A histidine on a loop, two positions from an aspartate, stands out in the otherwise mostly helical site on this target, a bacterial EthD domain-containing protein. An 88-residue minibinder faces the site with helices 1 and 3.

Target sequence: MIVVLGFYKRHPDLSWEEFSDHWRNVHGALLRDTPEPRKAIRRYVQHHLRPNPGFPGESLPFDGFSESWYDSVESRQELWALPLWRDLVIPDEQTFLDTAATRVSVLDSQYTVIGDPITIGGEVVSFF

Starting binder: MSIDLEPPKSLKDIKKAFYEIVRRFAQGEESPETVYELLKELLAILKKFREENKNSGDEKLDEKMDRLEESIEIMLKYLKYRMKSENQ

Modelled complex:
């Protein structure tokens, strides 16, 4: 199991609301309802970020980040090779993201310190 | 329920209609078949708007229209794929 974080800036021609709508309703539908992404991705969460002037500290320089769970690095690489990913998902990113600003990190480990542990299919998941 | 877009005054109107259509689809308010037909109509409206504005010389407007057209075409490809899968 690997967990990948993707950090995104919206395309400069979109408002934040248009970015958020596109990401949720267009890009999200492509991933949820297309068999190849749905089989390869065990968990996919979109975090839509908006500046909050009431919070201390600087905001991240992104409009959102995704959390994606895959069985392995190989499973993720196989997804990127599929025609639907290449022909629909990747081109969709070009329409609503500043793709040059995208940053990616792979989680090394994850620990639930407070609250219930994360489950997939009723199984508690953790990784080191 | 249909989205009736009178002749658009700006690209913003077409973009607003696009995001309303996809929101209704994502929230289960419209079938894939209905959304497919609405987006085909919206693409035709965008192409007519593009033709009426081809001599504007506004390179930024052209880029925005290209991007919206691609978004609509991606959704049409996806919906066609989905309708085929659901009929099996």
């Amino acid at each position: 199991m690997i967990v990948v974080l993707g950090f995104y800036k919206r395309h400069p021609d979109l408002s934040w609301e248009e970015f958020s709508d596109h990401w949720r309703n267009v890009h999200g539908a492509l991933l949820r309802d297309t068999p190849e992404p749905r089989k390869a991705i065990r968990r996919y969460v979109q975090h839509h970020l908006r500046p909050n002037p009431g919070f201390p500290g600087e905001s991240l320089p992104f409009d959102g980040f995704s959390e994606s769970w895959y069985d392995s690095v190989e499973s993720r690489q196989e997804l990127w090779a599929l025609p639907l990913w290449r022909d629909l998902v990747i081109p969709d990113e070009q329409t609503f993201l500043d793709t040059a600003a995208t940053r990616v990190s792979v989680l090394d480990s994850q620990y639930t310190v407070i609250g219930d542990p994360i489950t997939i299919g009723g199984e508690v998941v953790s990784f080191f | 329920m249909s989205i009736d877009l009178e002749p658009p005054k700006s690209l913003k109107d077409i973009k607003k209609a696009f995001y309303e259509i996809v929101r209704r689809f994502a929230q289960g308010e419209e079938s894939p078949e209905t959304v497919y037909e609405l987006l085909k109509e919206l693409l035709a409206i965008l192409k007519k708007f593009r033709e009426e504005n081809k001599n504007s010389g506004d390179e930024k407007l052209d880029e925005k229209m290209d991007r919206l057209e691609e978004s609509i075409e991606i959704m049409l490809k996806y919906l066609k794929y989905r309708m085929k899968s659901e009929n099996q």

All structures and binding effects here are computed by a model, and none is measured. Each design makes replacements in the running best, initially the starting binder, and is compared with it.

## Design 1

Y78, on binder helix 3, lies against target L30 and D33 and hydrogen-bonds to D33. What does Y78->F do?

Result: Computed binding goes up, and this becomes the running best. F78 keeps both neighbors without the hydrogen bond, suggesting that the ring matters more than the hydroxyl.

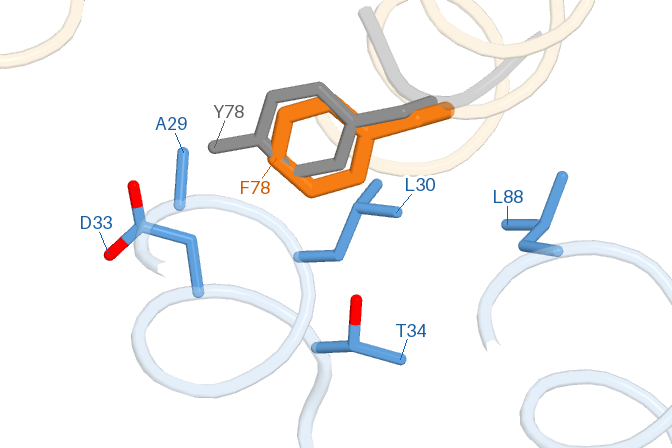
Y78->F near target L30 and D33, with the old side chain gray, the new one orange and target residues blue. Only one of the repeated predictions is pictured each time, with dashes for its possible hydrogen bonds; some don't hold up in repeat predictions, and the text doesn't count them.

## Design 2

Binder R67, on helix 3, hydrogen-bonds to target H11, forms a salt bridge with D13 and touches T95. How does R67->Y fare?

Result: It is predicted to be severely damaging. Tyrosine still bonds to H11 but loses D13 and T95, and the missing salt bridge is a likely cause.

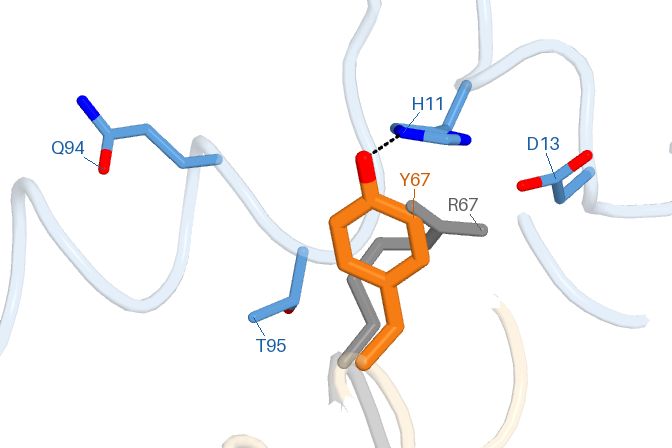
R67->Y with target H11, D13 and T95.

## Design 3

On binder helix 1, F18 rests against target V26. What follows from F18->I?

Result: Computed binding falls sharply, and the model cannot place the binder reliably. A shorter, branched side chain may not fill the space the ring occupied.

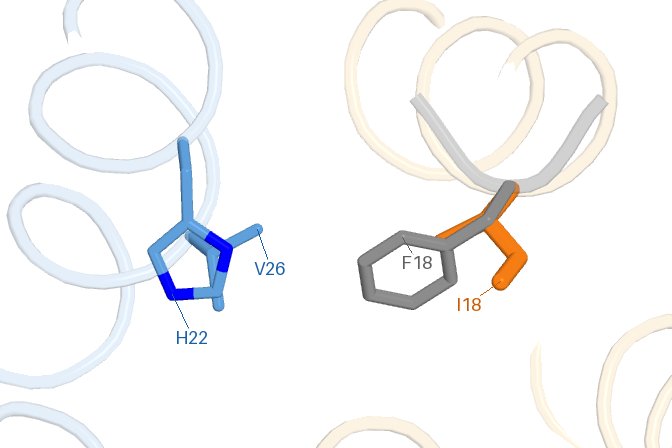
F18->I beside target H22 and V26.

## Design 4

Binder F78 touches target L30 and D33. What is the effect of F78->I?

Result: The replacement is predicted to impair binding. Isoleucine reaches only L30, and binder R67 loses its hydrogen bond to target H11. Hydrophobicity alone seems insufficient without the ring's breadth.

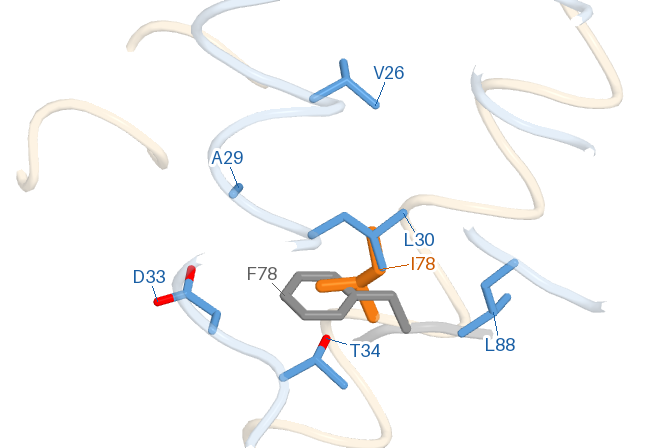
F78->I near target L30 and D33.

## Design 5

Binder K15, on helix 1, forms a salt bridge with target E18, while I74, on helix 3, meets target L88, P91 and D92. How do K15->L and I74->L perform together?

Result: Computed binding drops steeply. L74 keeps all three neighbors, whereas L15 only grazes E18. The lost charge pair is a plausible cause, but neither replacement is tested alone.

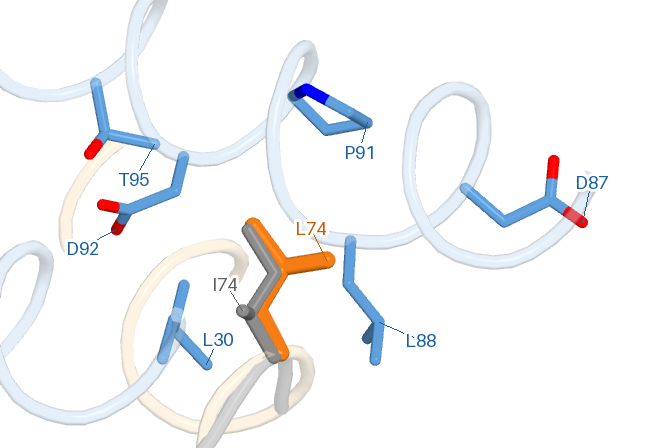
I74->L among target L88, P91 and D92.

## Design 6

Binder F18 contacts target V26, and R67 engages target H11, D13 and T95. What happens with F18->L and R67->L?

Result: The pair is predicted to impair binding greatly. L18 makes no lasting contact, and L67 touches H11 and T95 with neither hydrogen bond nor salt bridge. Binder S71 also loses its hydrogen bond to T95. Either replacement could be responsible.

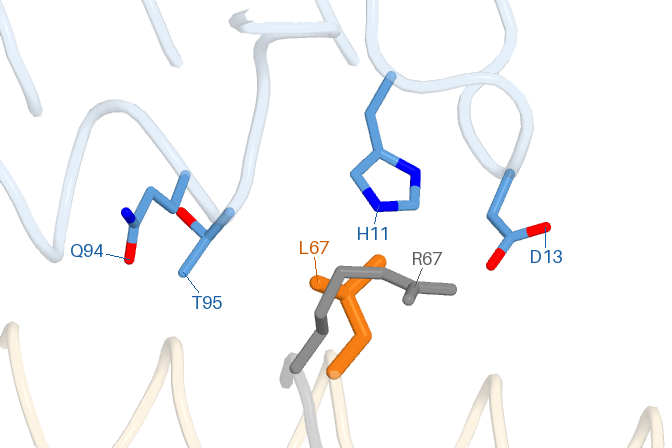
R67->L with target H11, D13 and T95.

## Design 7

Binder A26, on helix 1, sits against target N25, and E70, on helix 3, against target T95. What do A26->I and E70->D bring?

Result: Computed binding goes down. I26 adds target A29, but the shorter D70 scarcely reaches T95, and binder Y19 parts from target E18. Crowding at 26 or lost reach at 70 could explain it.

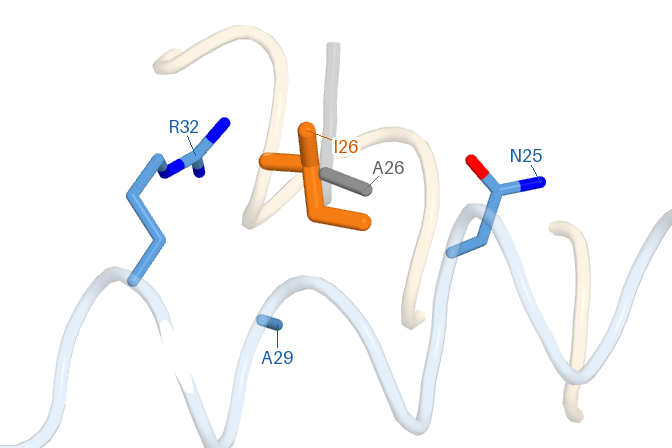
A26->I near target N25 and A29.

## Design 8

Binder A26 has target N25 as its partner. What does A26->L do by itself?

Result: It is predicted to be highly damaging. Leucine touches N25 and A29, while binder Y19 shifts from target E18 toward V26 and binder E63 nears the like-charged target D13. The extra bulk probably displaces the binder.

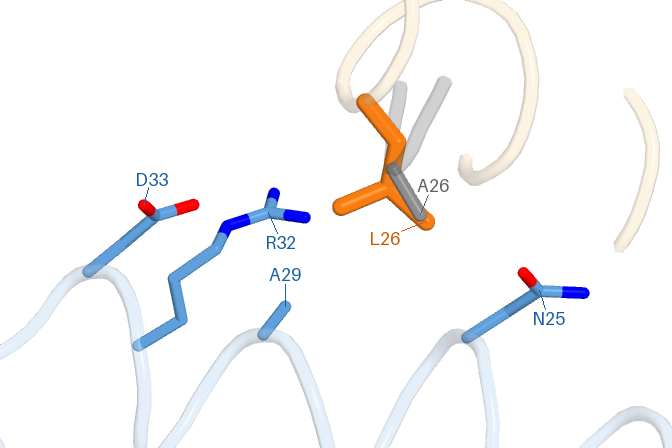
A26->L near target N25 and A29.

## Design 9

Binder R67 bonds to both H11 and D13 of the target. How does R67->K compare?

Result: Computed binding is far lower. Lysine merely touches H11, with no hydrogen bond or salt bridge. Positive charge is apparently not enough: arginine's longer reach and flat, multi-donor tip may let it serve both partners.

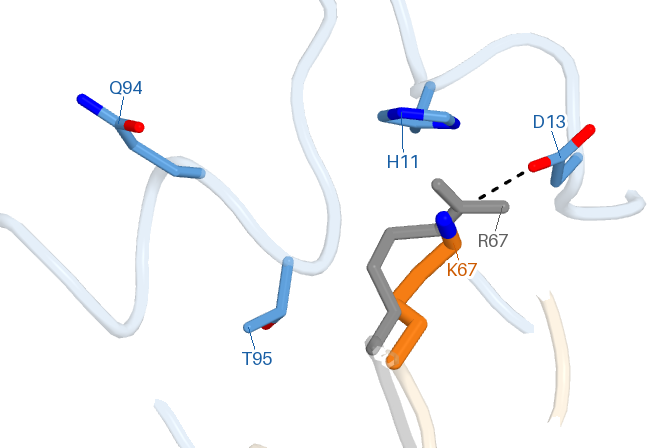
R67->K with target H11 and D13.

## Design 10

Binder V22, on helix 1, and M75, on helix 3, both touch target V26. What comes of V22->I with M75->Q?

Result: Together they are predicted to impair binding. Both still meet V26, and I22 adds target N25, but binder Y19 and Y81 lose contacts. This hints at a shifted fit that cannot be assigned to either replacement.

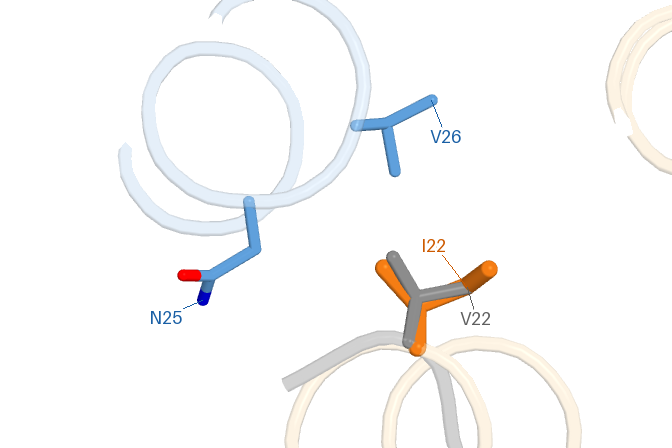
V22->I beside target N25 and V26.

## Design 11

Binder Y81, on helix 3, leans on target P35 and L84. What does Y81->T change?

Result: It is predicted to be tolerated, and the running best stays. Threonine has no persistent target contact, so the ring's contacts here seem to contribute little.

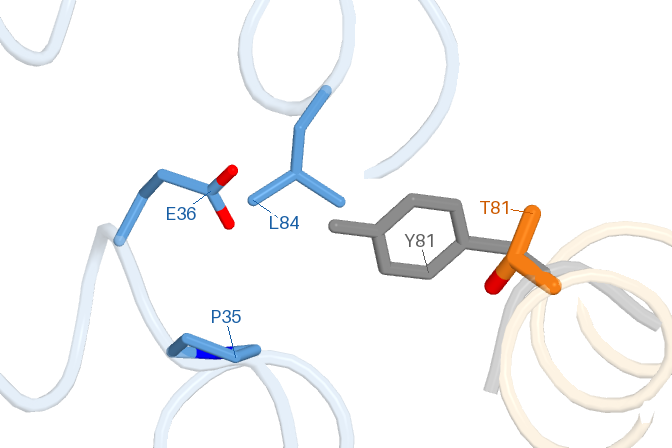
Y81->T near target P35 and L84.

## Design 12

Binder A26 touches target N25, and E70 touches target T95. How do A26->S and E70->Q fare?

Result: The pair is predicted to be advantageous and is carried forward. S26 adds a hydrogen bond to N25 with little added bulk, and Q70 keeps T95 while removing a negative charge near an acidic surface. Either or both may help.

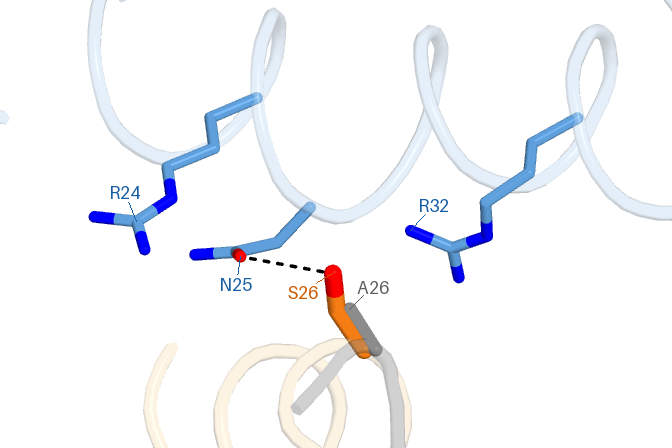
A26->S near target R24, N25 and R32.

## Design 13

Binder S26 hydrogen-bonds to target N25, and I74 lies against target P91 and D92. What is the outcome of S26->K and I74->E?

Result: Computed binding plunges, and no dependable bound arrangement emerges. Lysine may be too large at 26, and glutamate may be repelled by D92, but their effects cannot be separated.

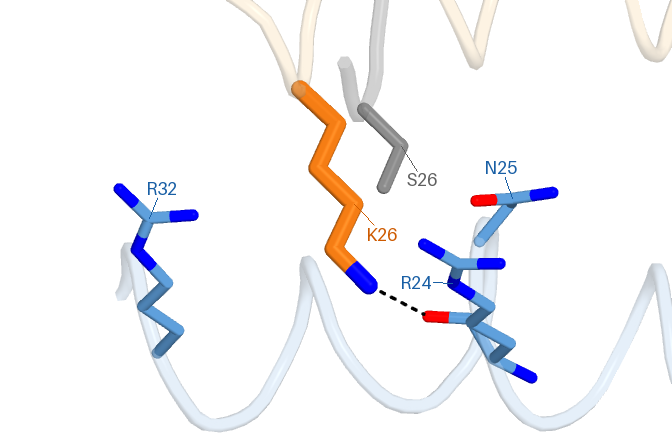
S26->K near target R24, N25 and R32.

## Design 14

Binder F18 meets target V26, while Y19, also on helix 1, touches target E18 and D21 and hydrogen-bonds to H22. What do F18->E and Y19->D do?

Result: They are predicted to be very damaging. The new glutamate sits against nonpolar V26, and D19 approaches the like-charged D21. Binder K15 loses its salt bridge and S26 its hydrogen bond. Both acids look poorly matched to their surroundings.

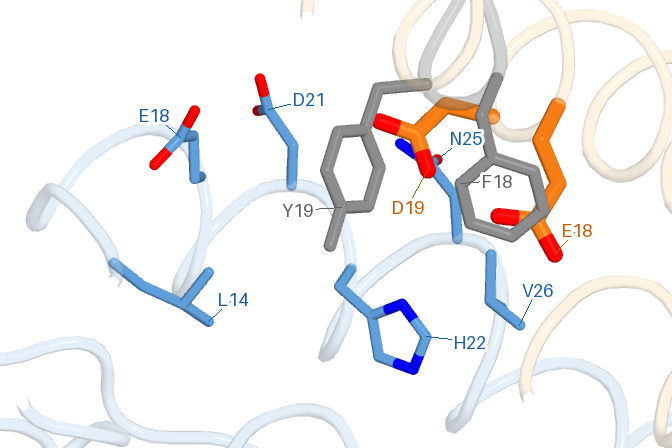
F18->E and Y19->D with target E18, D21, H22 and V26.

## Design 15

Binder Q27, on helix 1, only brushes target R24 and N25, and Y81 now hydrogen-bonds to target E36 and touches L84. What follows from Q27->Y and Y81->M?

Result: Computed binding is essentially unchanged, so neither is kept. Y27 rests against R24 and M81 against target L88. Position 81 again looks permissive, though opposing effects could cancel.

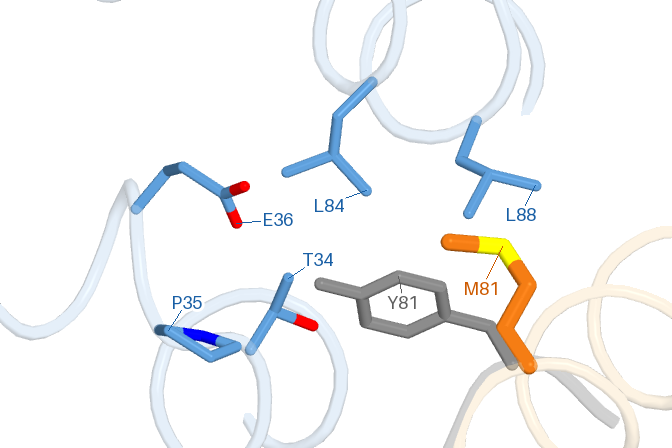
Y81->M near target E36, L84 and L88.

## Design 16

Binder F25, on helix 1, touches target A29, and F78 touches target L30 and D33. How do F25->M and F78->Y perform?

Result: Computed binding goes down. M25 holds no regular contact, and Y78 keeps L30 but trades D33 for a hydrogen bond to the backbone of A29. This fits the earlier preference for phenylalanine at 78, although M25 may share the cost.

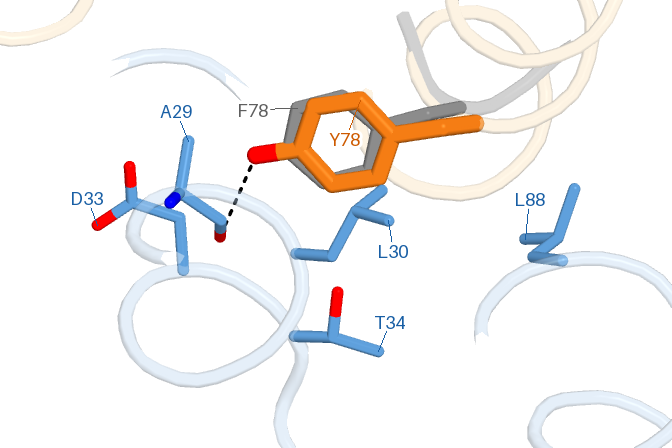
F78->Y near target A29, L30 and D33.

## Design 17

Binder Y19 contacts target E18 and D21 and hydrogen-bonds to H22, while M75 touches target V26. What happens with Y19->L and M75->S?

Result: The pair is predicted to improve binding and becomes the running best. L19 keeps E18 and H22 without the hydrogen bond, and S75 hardly meets V26. Binder Q27 gains hydrogen bonds to target R24 and N25, and F25 reaches target D33, though binder R82 loses its salt bridge there. Smaller side chains may let helix 1 settle differently, but neither can be credited alone.

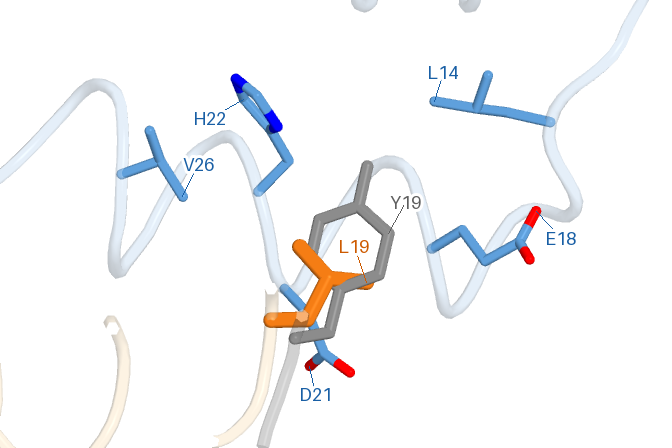
Y19->L with target E18, D21 and H22.

## Design 18

On binder helix 3, E63 has no stable target contact, and S71 hydrogen-bonds to target T95. What do E63->S and S71->A bring?

Result: They are predicted to be tolerated, without a gain, and are not kept. S63 stays out of contact and A71 still touches T95, so the hydrogen bond appears dispensable in this pairing.

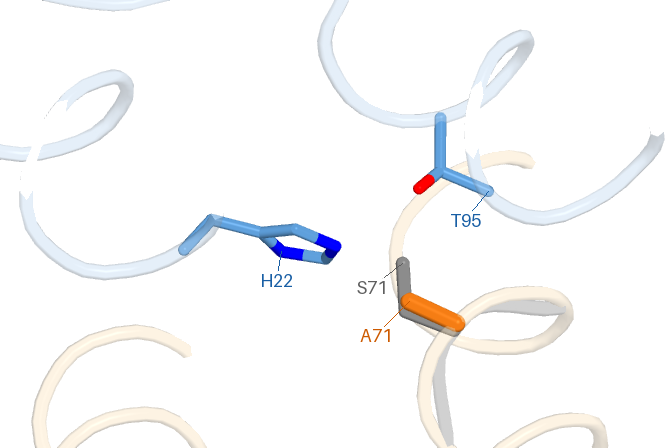
S71->A near target H22 and T95.

## The overall best

Design 17 is the overall best, carrying Y19->L, A26->S, E70->Q, M75->S and Y78->F. Its computed binding is far above that of the starting binder, and its interface is modelled with confidence.

Final binder: MSIDLEPPKSLKDIKKAFLEIVRRFSQGEESPETVYELLKELLAILKKFREENKNSGDEKLDEKMDRLEQSIEISLKFLKYRMKSENQ

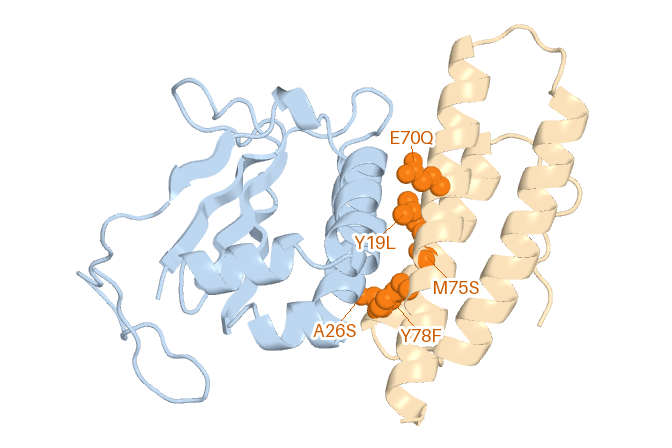
The final complex, with the target pale blue, the binder pale orange and side chains that differ from the start as orange spheres.

## What this target wants

The predictions favor arginine at binder position 67, spanning target H11 and D13, and phenylalanine at both 18, against target V26, and 78, against target L30 and D33. Position 26 suits a small side chain, with serine able to hydrogen-bond to target N25.

Evidence from paired replacements is less certain. It supports keeping binder K15 near target E18, I74 against target L88, P91 and D92, and F25 by target A29. It also favors L19 together with S75, and Q70 together with S26. Binder position 81 appears flexible, as do 63 and 71 when changed together.

The predictions argue against bulk at 26, aliphatic substitutes for the rings at 18 and 78, and even lysine at 67. Acids at 18, 19 and 74 also look risky, though each is tried only alongside another replacement.